Designing a minibinder against a bacterial GYD domain-containing protein

The target was a bacterial GYD domain-containing protein.

Target sequence: MPIYITLYNWTDQGIHNVKDAPARIRQTCQSAEAGGGRVLGVFLTMGQYDLVAISEVPDDETYAASLLAQGMMGNVRSTSLRAFSEEEFEGIVGRLP

Starting binder: GLKEEVKKVLKEENISRKSLKELIEFLLEFIKKRKKHAAEFAYPLYVLQDILIPSERGGDKEINKNKKKVKELLEEILKIVEEIEKEEN

Structure prediction before any mutation:
């Protein structure tokens, strides 16, 4: 299953309604798991980004649809990092000449 | 199942917090059994969940401020479910 690190910033709407964010995060995790994913962690962060989520997703299309749906709600904007576990990284290196 | 629950809520003049919460639970179970279709439900699911959240504090009136949107999303969900069931038959 692909691993993604999703880096978020609040929109104006998102920060104005930040008291709802913990419940929204909980429901989003519940929805991701119903669809076959697994949320490994979600963090409120200080600095350049406001939230960071680490997840396993069933496939890239399902992940992309989730990102678009989140964006359409208007509370966050995101940037994605496709990630590989340490074990996957070892396998990738093993393919090198 | 989900189709019957959607039709039931569509007929409610005032949508209760209980009805919307139960519908969302049926939707999650439908997705869980049909994971390849999860993407099709992402937007309506997230919007319905977002509408439910303020009702924890403000009750049914918070849902009914968005009644037109809720019913629009429920009709969208019904259409998606009917298309999936046609493929399964």
């Amino acid at each position: 299953m692909p691993i993604y690190i999703t880096l978020y910033n609040w929109t104006d709407q998102g920060i104005h309604n930040v008291k709802d964010a913990p419940a929204r995060i909980r429901q989003t995790c519940q929805s991701a798991e119903a669809g076959g994913g697994r949320v490994l962690g979600v963090f409120l962060t200080m600095g350049q980004y406001d939230l960071v989520a680490i997840s396993e997703v069933p496939d890239d299309e399902t992940y992309a649809a989730s990102l678009l749906a989140q964006g359409m709600m208007g509370n966050v904007r995101s940037t994605s990092l496709r990630a590989f576990s340490e074990e996957e990284f070892e396998g990738i290196v093993g393919r090198l000449p | 199942g989900l189709k019957e629950e959607v039709k039931k809520v569509l007929k409610e003049e005032n949508i209760s917090r209980k009805s919307l919460k139960e519908l969302i639970e049926f939707l999650l179970e439908f997705i869980k059994k049909r994971k390849k279709h999860a993407a099709e439900f992402a937007y309506p699911l997230y919007v319905l969940q977002d509408i439910l959240i303020p009702s924890e504090r403000g009750g049914d009136k918070e849902i009914n401020k968005n009644k037109k949107k809720v019913k629009e999303l429920l009709e969208e969900i019904l259409k998606i479910v009917e298309e999936i069931e046609k493929e399964e038959n």

Every structure and outcome here is a computed prediction, and none has been tested at the bench.

The first trial was Val47Ala, in the binder's third helix, where valine only grazed the target's Met73. We evaluated it for binding, and the predicted call was favorable, so it became the parent, the design on which later trials were built. Alanine settled against Met73, as did the binder's Tyr43, and the binder's Ala42 met the target's Ala65. The smaller side chain probably let the helix sit closer, although the binder's Tyr46 lost a hydrogen bond to the target's Ser66.

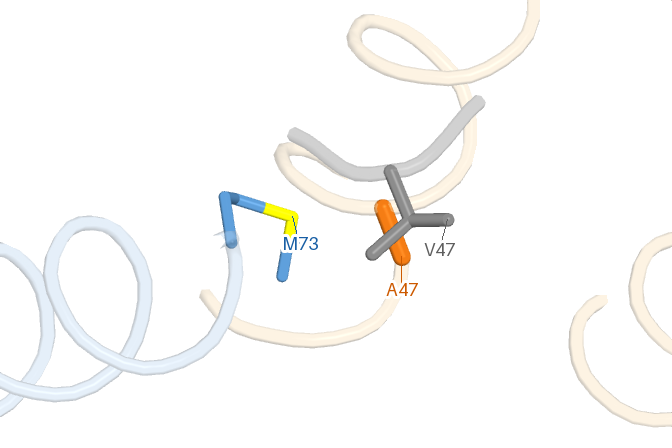
Val47Ala beside the target's Met73, with the old side chain gray, the new one orange and target residues blue. Each close-up shows one of several predicted models, with close polar atoms joined by dashes; the text counts only contacts that most of the models share.

Next came Leu45Arg, in the same helix, where leucine rested on the target's Ser31. I'd call it a heavy loser for predicted binding. Arginine hydrogen-bonded to Ser31, but the binder's Ile31 and Ala38 came away from the target's Ala34 and Gly35. A long, charged side chain may have crowded the neighboring contacts.

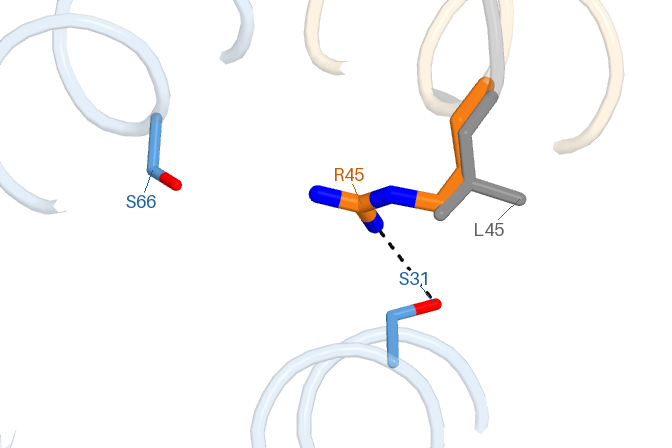
Leu45Arg with the target's Ser31 and Ser66.

Ala42Asp changed the third-helix alanine lying against the target's Ala65. With this mutation, predicted affinity fell. Aspartate only brushed the target's Ala65, Ser66 and Ala69, and the binder's Asp50 left the target's Met73. That patch likely offered too little compensation for stripping water from a carboxylate.

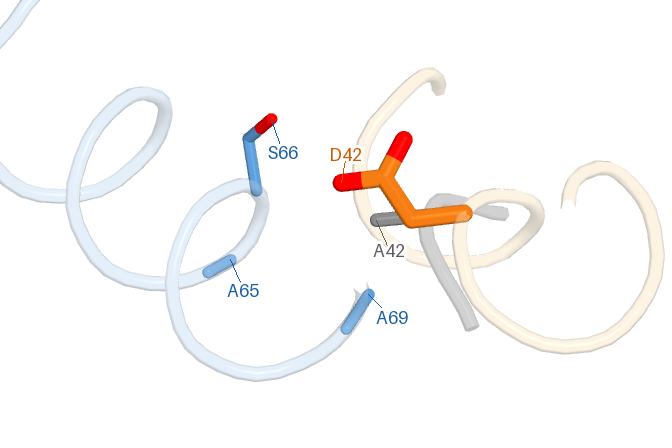
Ala42Asp with the target's Ala65, Ser66 and Ala69.

Ala42His/Leu52Ser changed that alanine again, along with a leucine farther down the helix that skimmed the target's Gln27. The computed verdict was unfavorable. Histidine reached the target's Thr62, Ala65 and Ser66 and hydrogen-bonded to the Ser66 backbone, while serine made no lasting contact. Either mutation could have been responsible, but a richer set of contacts did not make a better design.

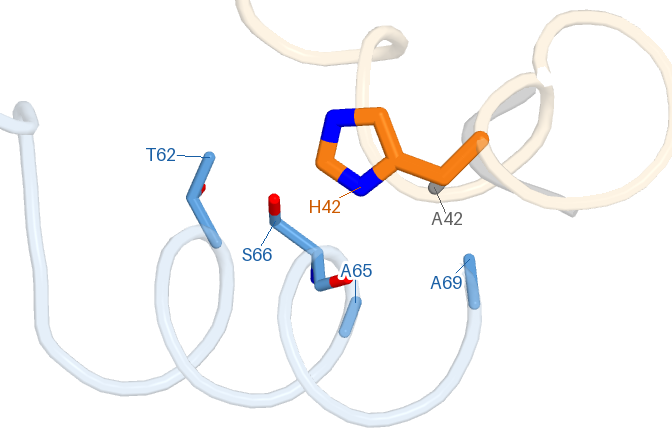
Ala42His with the target's Thr62, Ala65, Ser66 and Ala69.

Leu52Arg took up that leucine near the target's Gln27 on its own. I'd call it neutral for predicted binding, and the parent stayed. Arginine touched Gln27 just as lightly, and nearby hydrogen bonds were rearranged. The position seemed peripheral enough to tolerate a charge.

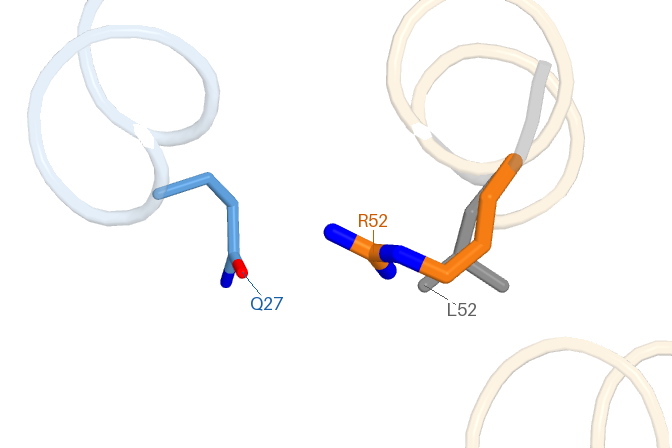
Leu52Arg beside the target's Gln27.

Ala38Thr altered an alanine early in the third helix that sat against the target's Gly35. The binder's modelled affinity dropped. Threonine kept that contact and added the target's Thr62, so the contacts did not explain the loss. One possibility is that threonine, which branches close to the backbone, suited the helix less well.

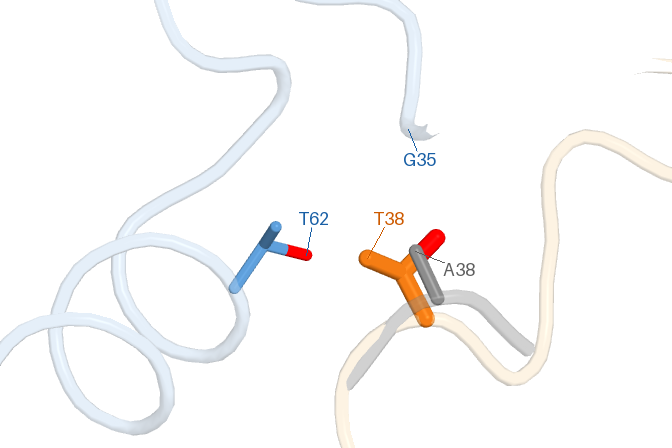
Ala38Thr with the target's Gly35 and Thr62.

Then came Asp50Thr, at a third-helix aspartate that leaned on the target's Met73. Its predicted effect on binding was unfavorable. Threonine still touched Met73, and nothing else visibly changed. The target's Arg24 had formed a salt bridge with this aspartate in the starting design, so a negative charge may have been useful even without a steady pairing.

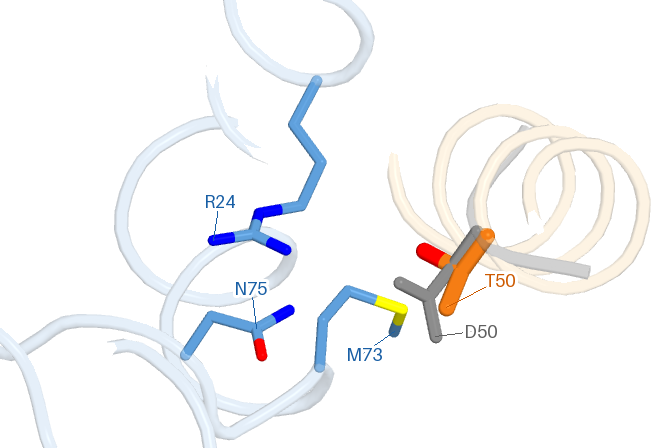
Asp50Thr with the target's Arg24, Met73 and Asn75.

Leu28Gln/Ala38Pro/Glu56Asp spanned the second and third helices. The leucine lay on the target's Ala34, the alanine on its Gly35, and the glutamate just reached its Ala23. I'd call the set a major loser in the predictions. Glutamine hydrogen-bonded to the target's Ser31, proline added its Thr62, and aspartate had no stable partner. Meanwhile the binder's Ile31 and Lys35 lost their hold on the target's Ala34 to Gly36 stretch. Proline could have distorted the helix, but it was not tested alone.

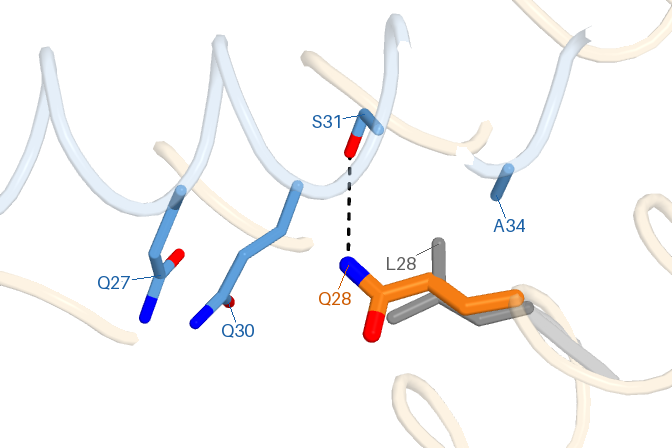
Leu28Gln with the target's Gln27, Gln30, Ser31 and Ala34.

Ala39Val/Ala47Met enlarged two third-helix alanines, the first lightly touching the target's Glu61, Thr62 and Ala65, the second against its Met73. Predicted affinity fell sharply. Valine pressed on Thr62 and Ala65 and methionine kept Met73, but the binder's Ala38 and Ala42 lost their contacts. The added bulk may have propped the helix away from the target.

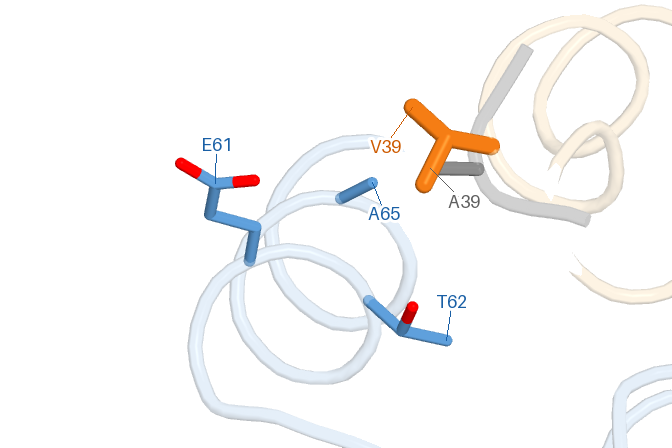
Ala39Val with the target's Glu61, Thr62 and Ala65.

Pro54Lys/Ile63Val changed a third-helix proline that grazed the target's Asp20 and a fourth-helix isoleucine with no steady contact. The computed call was favorable, and this became the parent. Neither new residue held on to the target, and the binder's Ala38 left the target's Gly35, so contacts did not account for the gain. Removing proline may have steadied the helix, though the valine could also have contributed.

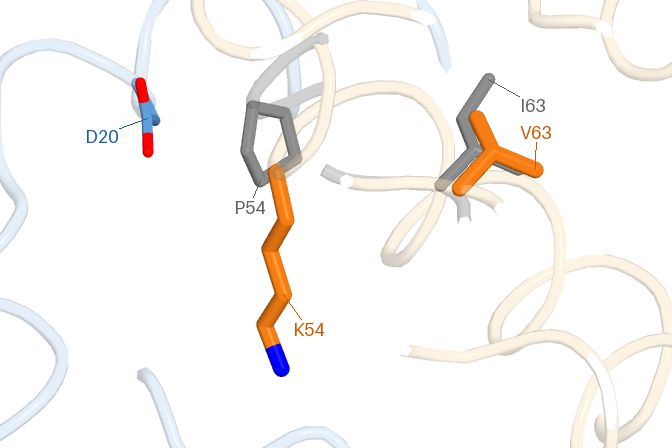
Pro54Lys/Ile63Val, shown with the target's Asp20.

Next was Lys32Arg/Tyr46Phe/Gln49Asn. The lysine, in the second helix, lay on the target's Ala34. In the third, the tyrosine nestled among the target's Ser31, Ala69, Gln70 and Met73, and the glutamine touched its Gln27 and hydrogen-bonded to its Ser31. I'd call this a predicted winner, and it became the parent. Arginine added a salt bridge to the target's Glu33, phenylalanine added the target's Thr28 to the ring's contacts, and asparagine kept Gln27 but not the hydrogen bond. The charge pair and the more hydrophobic ring were both plausible contributors.

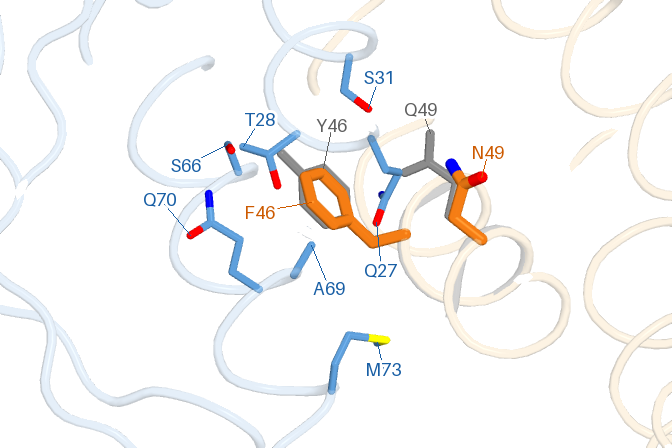
Tyr46Phe/Gln49Asn with the target's Gln27, Thr28, Ser31, Ser66, Ala69, Gln70 and Met73.

Ala39Leu/Asn49Leu put leucines into the third helix, replacing the alanine near the target's Glu61, Thr62 and Ala65 and the asparagine on its Gln27. Expected affinity fell a long way. Leu39 met Glu61 and Ala65, and Leu49 stayed on Gln27, but the binder's Arg57 lost its salt bridge to the target's Asp20. Extra bulk may have shifted the helix enough to disturb its far end.

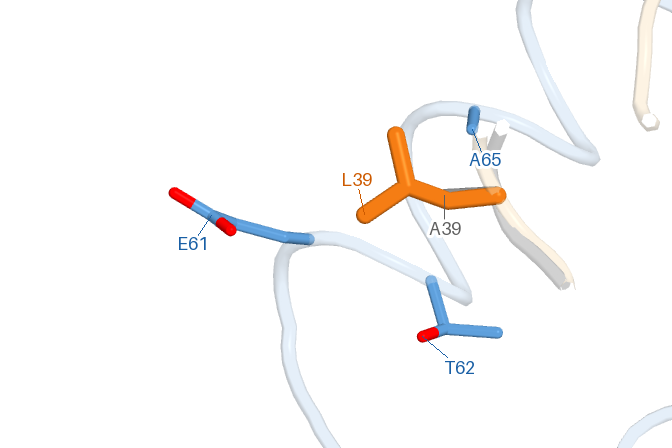
Ala39Leu with the target's Glu61, Thr62 and Ala65.

Lys35Asp/Ala47Gln replaced the third-helix lysine lying across the target's Gly35 and Gly36 and the alanine on its Met73. The prediction was strongly unfavorable. Aspartate reached only Gly35, glutamine kept Met73, and the binder's Ala42, Leu45 and Phe46 all lost contacts. This fitted the idea that position 47 needed to stay small, although the shortened, charge-reversed residue 35 may have shared the blame.

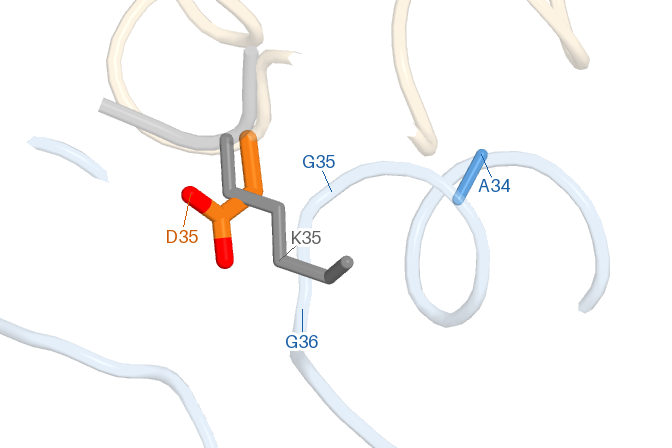
Lys35Asp with the target's Ala34, Gly35 and Gly36.

Ile31Arg/Ala39Gln changed a second-helix isoleucine on the target's Ala34 and the alanine skimming its Glu61, Thr62 and Ala65. I'd call the pair a severe loser for modelled binding. Arginine hydrogen-bonded to the target's Ser31, including its backbone, and glutamine met Glu61. However, the binder's Phe46 left Ser31 and its Ala47 left the target's Met73. The new polar contacts apparently came at the expense of central packing.

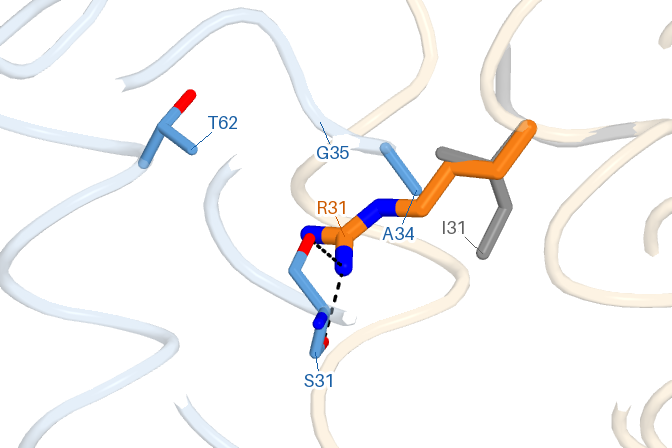
Ile31Arg with the target's Ser31, Ala34, Gly35 and Thr62.

Lys35Asn/Ile53Gly changed the lysine over the target's Gly35 and Gly36 and a third-helix isoleucine covering its Asp20, Ala23 and Arg24. Computed affinity dropped steeply. Asparagine retained both glycines, but Gly53 hardly reached the target, and the binder's Asp50 lost the salt bridge it made to Arg24 in this parent. I suspect the glycine, which removed a hydrophobic surface and tends to loosen helices.

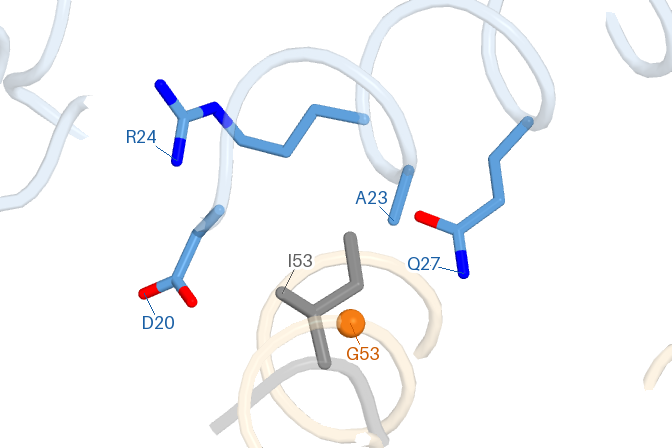
Ile53Gly with the target's Asp20, Ala23, Arg24 and Gln27.

Phe46Tyr/Asn49Gly/Asp50Glu altered the middle of the third helix: the ring among the target's Thr28, Ser31, Ala69, Gln70 and Met73, the asparagine on its Gln27, and the aspartate against its Arg24 and Met73. The predicted call was neutral, so the parent stood. Tyrosine traded Thr28 for Gln27 and hydrogen-bonded to Gln70, while glycine only brushed Gln27. Glutamate preserved the Arg24 salt bridge and added a hydrogen bond to the target's Asn75. The ring and the acid seemed open to conservative swaps, though gains and losses may have cancelled.

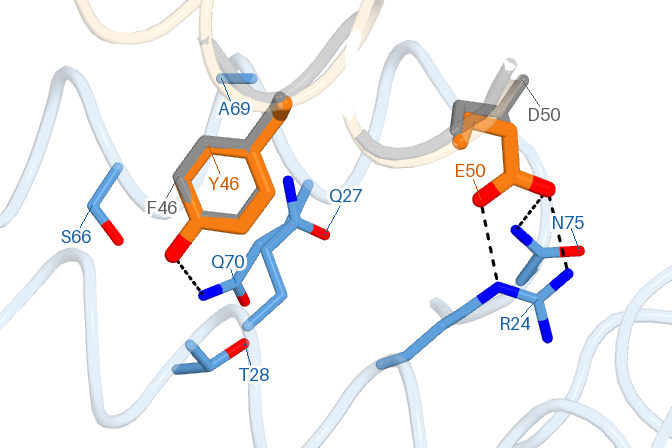
Phe46Tyr/Asp50Glu with the target's Arg24, Gln27, Thr28, Ser66, Ala69, Gln70 and Asn75.

Ala39Gln/Leu45Ile/Phe46Tyr changed the alanine near the target's Glu61, Thr62 and Ala65, the leucine on its Ser31, and that same ring. I'd call it a loser for predicted binding. Glutamine met Glu61 and Thr62, and tyrosine again hydrogen-bonded to the target's Gln70. But the ring lost the target's Thr28 and Ser31, and isoleucine scarcely reached Ser31. Weaker packing around that serine was a plausible cause.

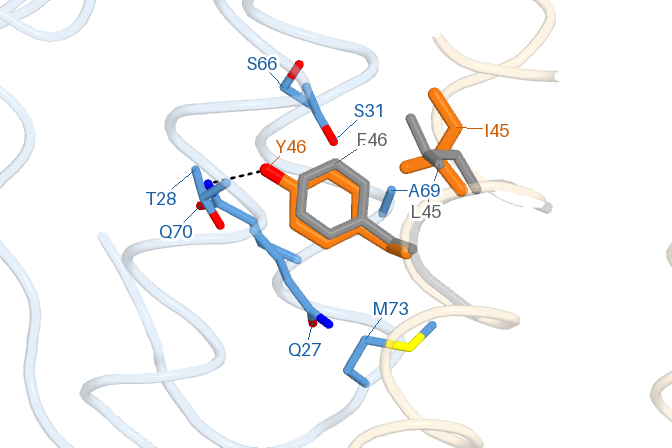
Leu45Ile/Phe46Tyr with the target's Gln27, Thr28, Ser31, Ser66, Ala69, Gln70 and Met73.

Leu28Ile/Ala47Met/Ile53Glu changed the second-helix leucine on the target's Gln30 and Ala34, the alanine on its Met73, and the isoleucine over its Asp20, Ala23 and Arg24. Predicted affinity plunged. The binder could not be placed reliably, so there were no new contacts to interpret. Crowding at position 47 or an acid close to Asp20 might have been responsible.

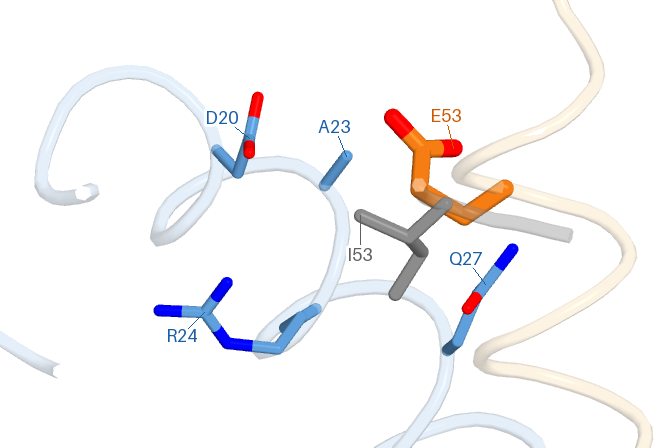
Ile53Glu with the target's Asp20, Ala23, Arg24 and Gln27.

Leu28Val/Lys35Arg/Asn49Met changed the leucine on the target's Gln30 and Ala34, the lysine over its Gly35 and Gly36, and the asparagine on its Gln27. The computed verdict was unfavorable. Arginine kept both glycines and hydrogen-bonded to the Ala34 backbone, and methionine kept Gln27. Yet valine and the binder's Arg32 no longer lay against Ala34, and uncovering that alanine may have outweighed the new bond.

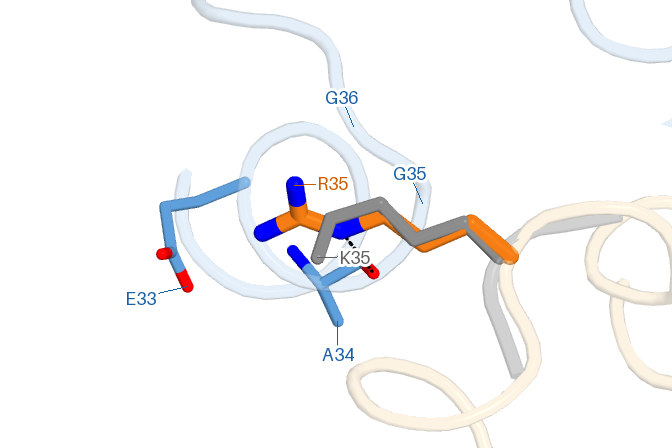
Lys35Arg with the target's Glu33, Ala34, Gly35 and Gly36.

The best design overall was therefore the parent that emerged from the eleventh trial, carrying Lys32Arg/Tyr46Phe/Val47Ala/Gln49Asn/Pro54Lys/Ile63Val. It was predicted to bind far better than the start, with a confidently modelled interface.

Final binder: GLKEEVKKVLKEENISRKSLKELIEFLLEFIRKRKKHAAEFAYPLFALNDILIKSERGGDKEVNKNKKKVKELLEEILKIVEEIEKEEN

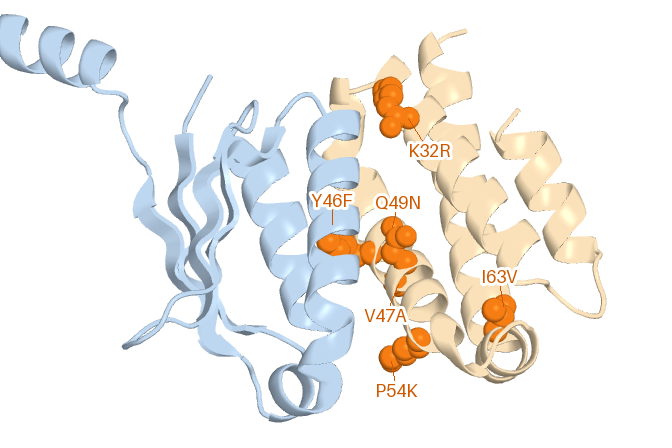
The final complex, with the target pale blue, the binder pale orange and side chains that differ from the start as orange spheres.

So what did this target want? The predictions favored a closely seated third helix, with an aromatic ring at binder position 46 among the target's Thr28, Ser31, Ala69, Gln70 and Met73, and Tyr43 against the target's Met72 and Met73. They favored alanine at binder positions 38, 42 and 47, and probably at 39, where larger residues were tried only alongside other mutations. The binder's Leu28, Ile31 and Leu45 supplied nonpolar cover along the target's Gln30 to Ala34 stretch, its Lys35 lay over the target's Gly35 and Gly36, and its Ile53 covered the target's Asp20, Ala23 and Arg24.

The favored design also paired charges, with the binder's Arg32 meeting the target's Glu33, an acid at binder position 50 meeting Arg24, and the binder's Arg57 meeting Asp20. The predictions argued against bulk at the small positions, charge at 42 or 45, and probably the loss of Ile53 or a proline within the third helix. Above all, they seldom rewarded a new hydrogen bond when existing packing was lost along with it.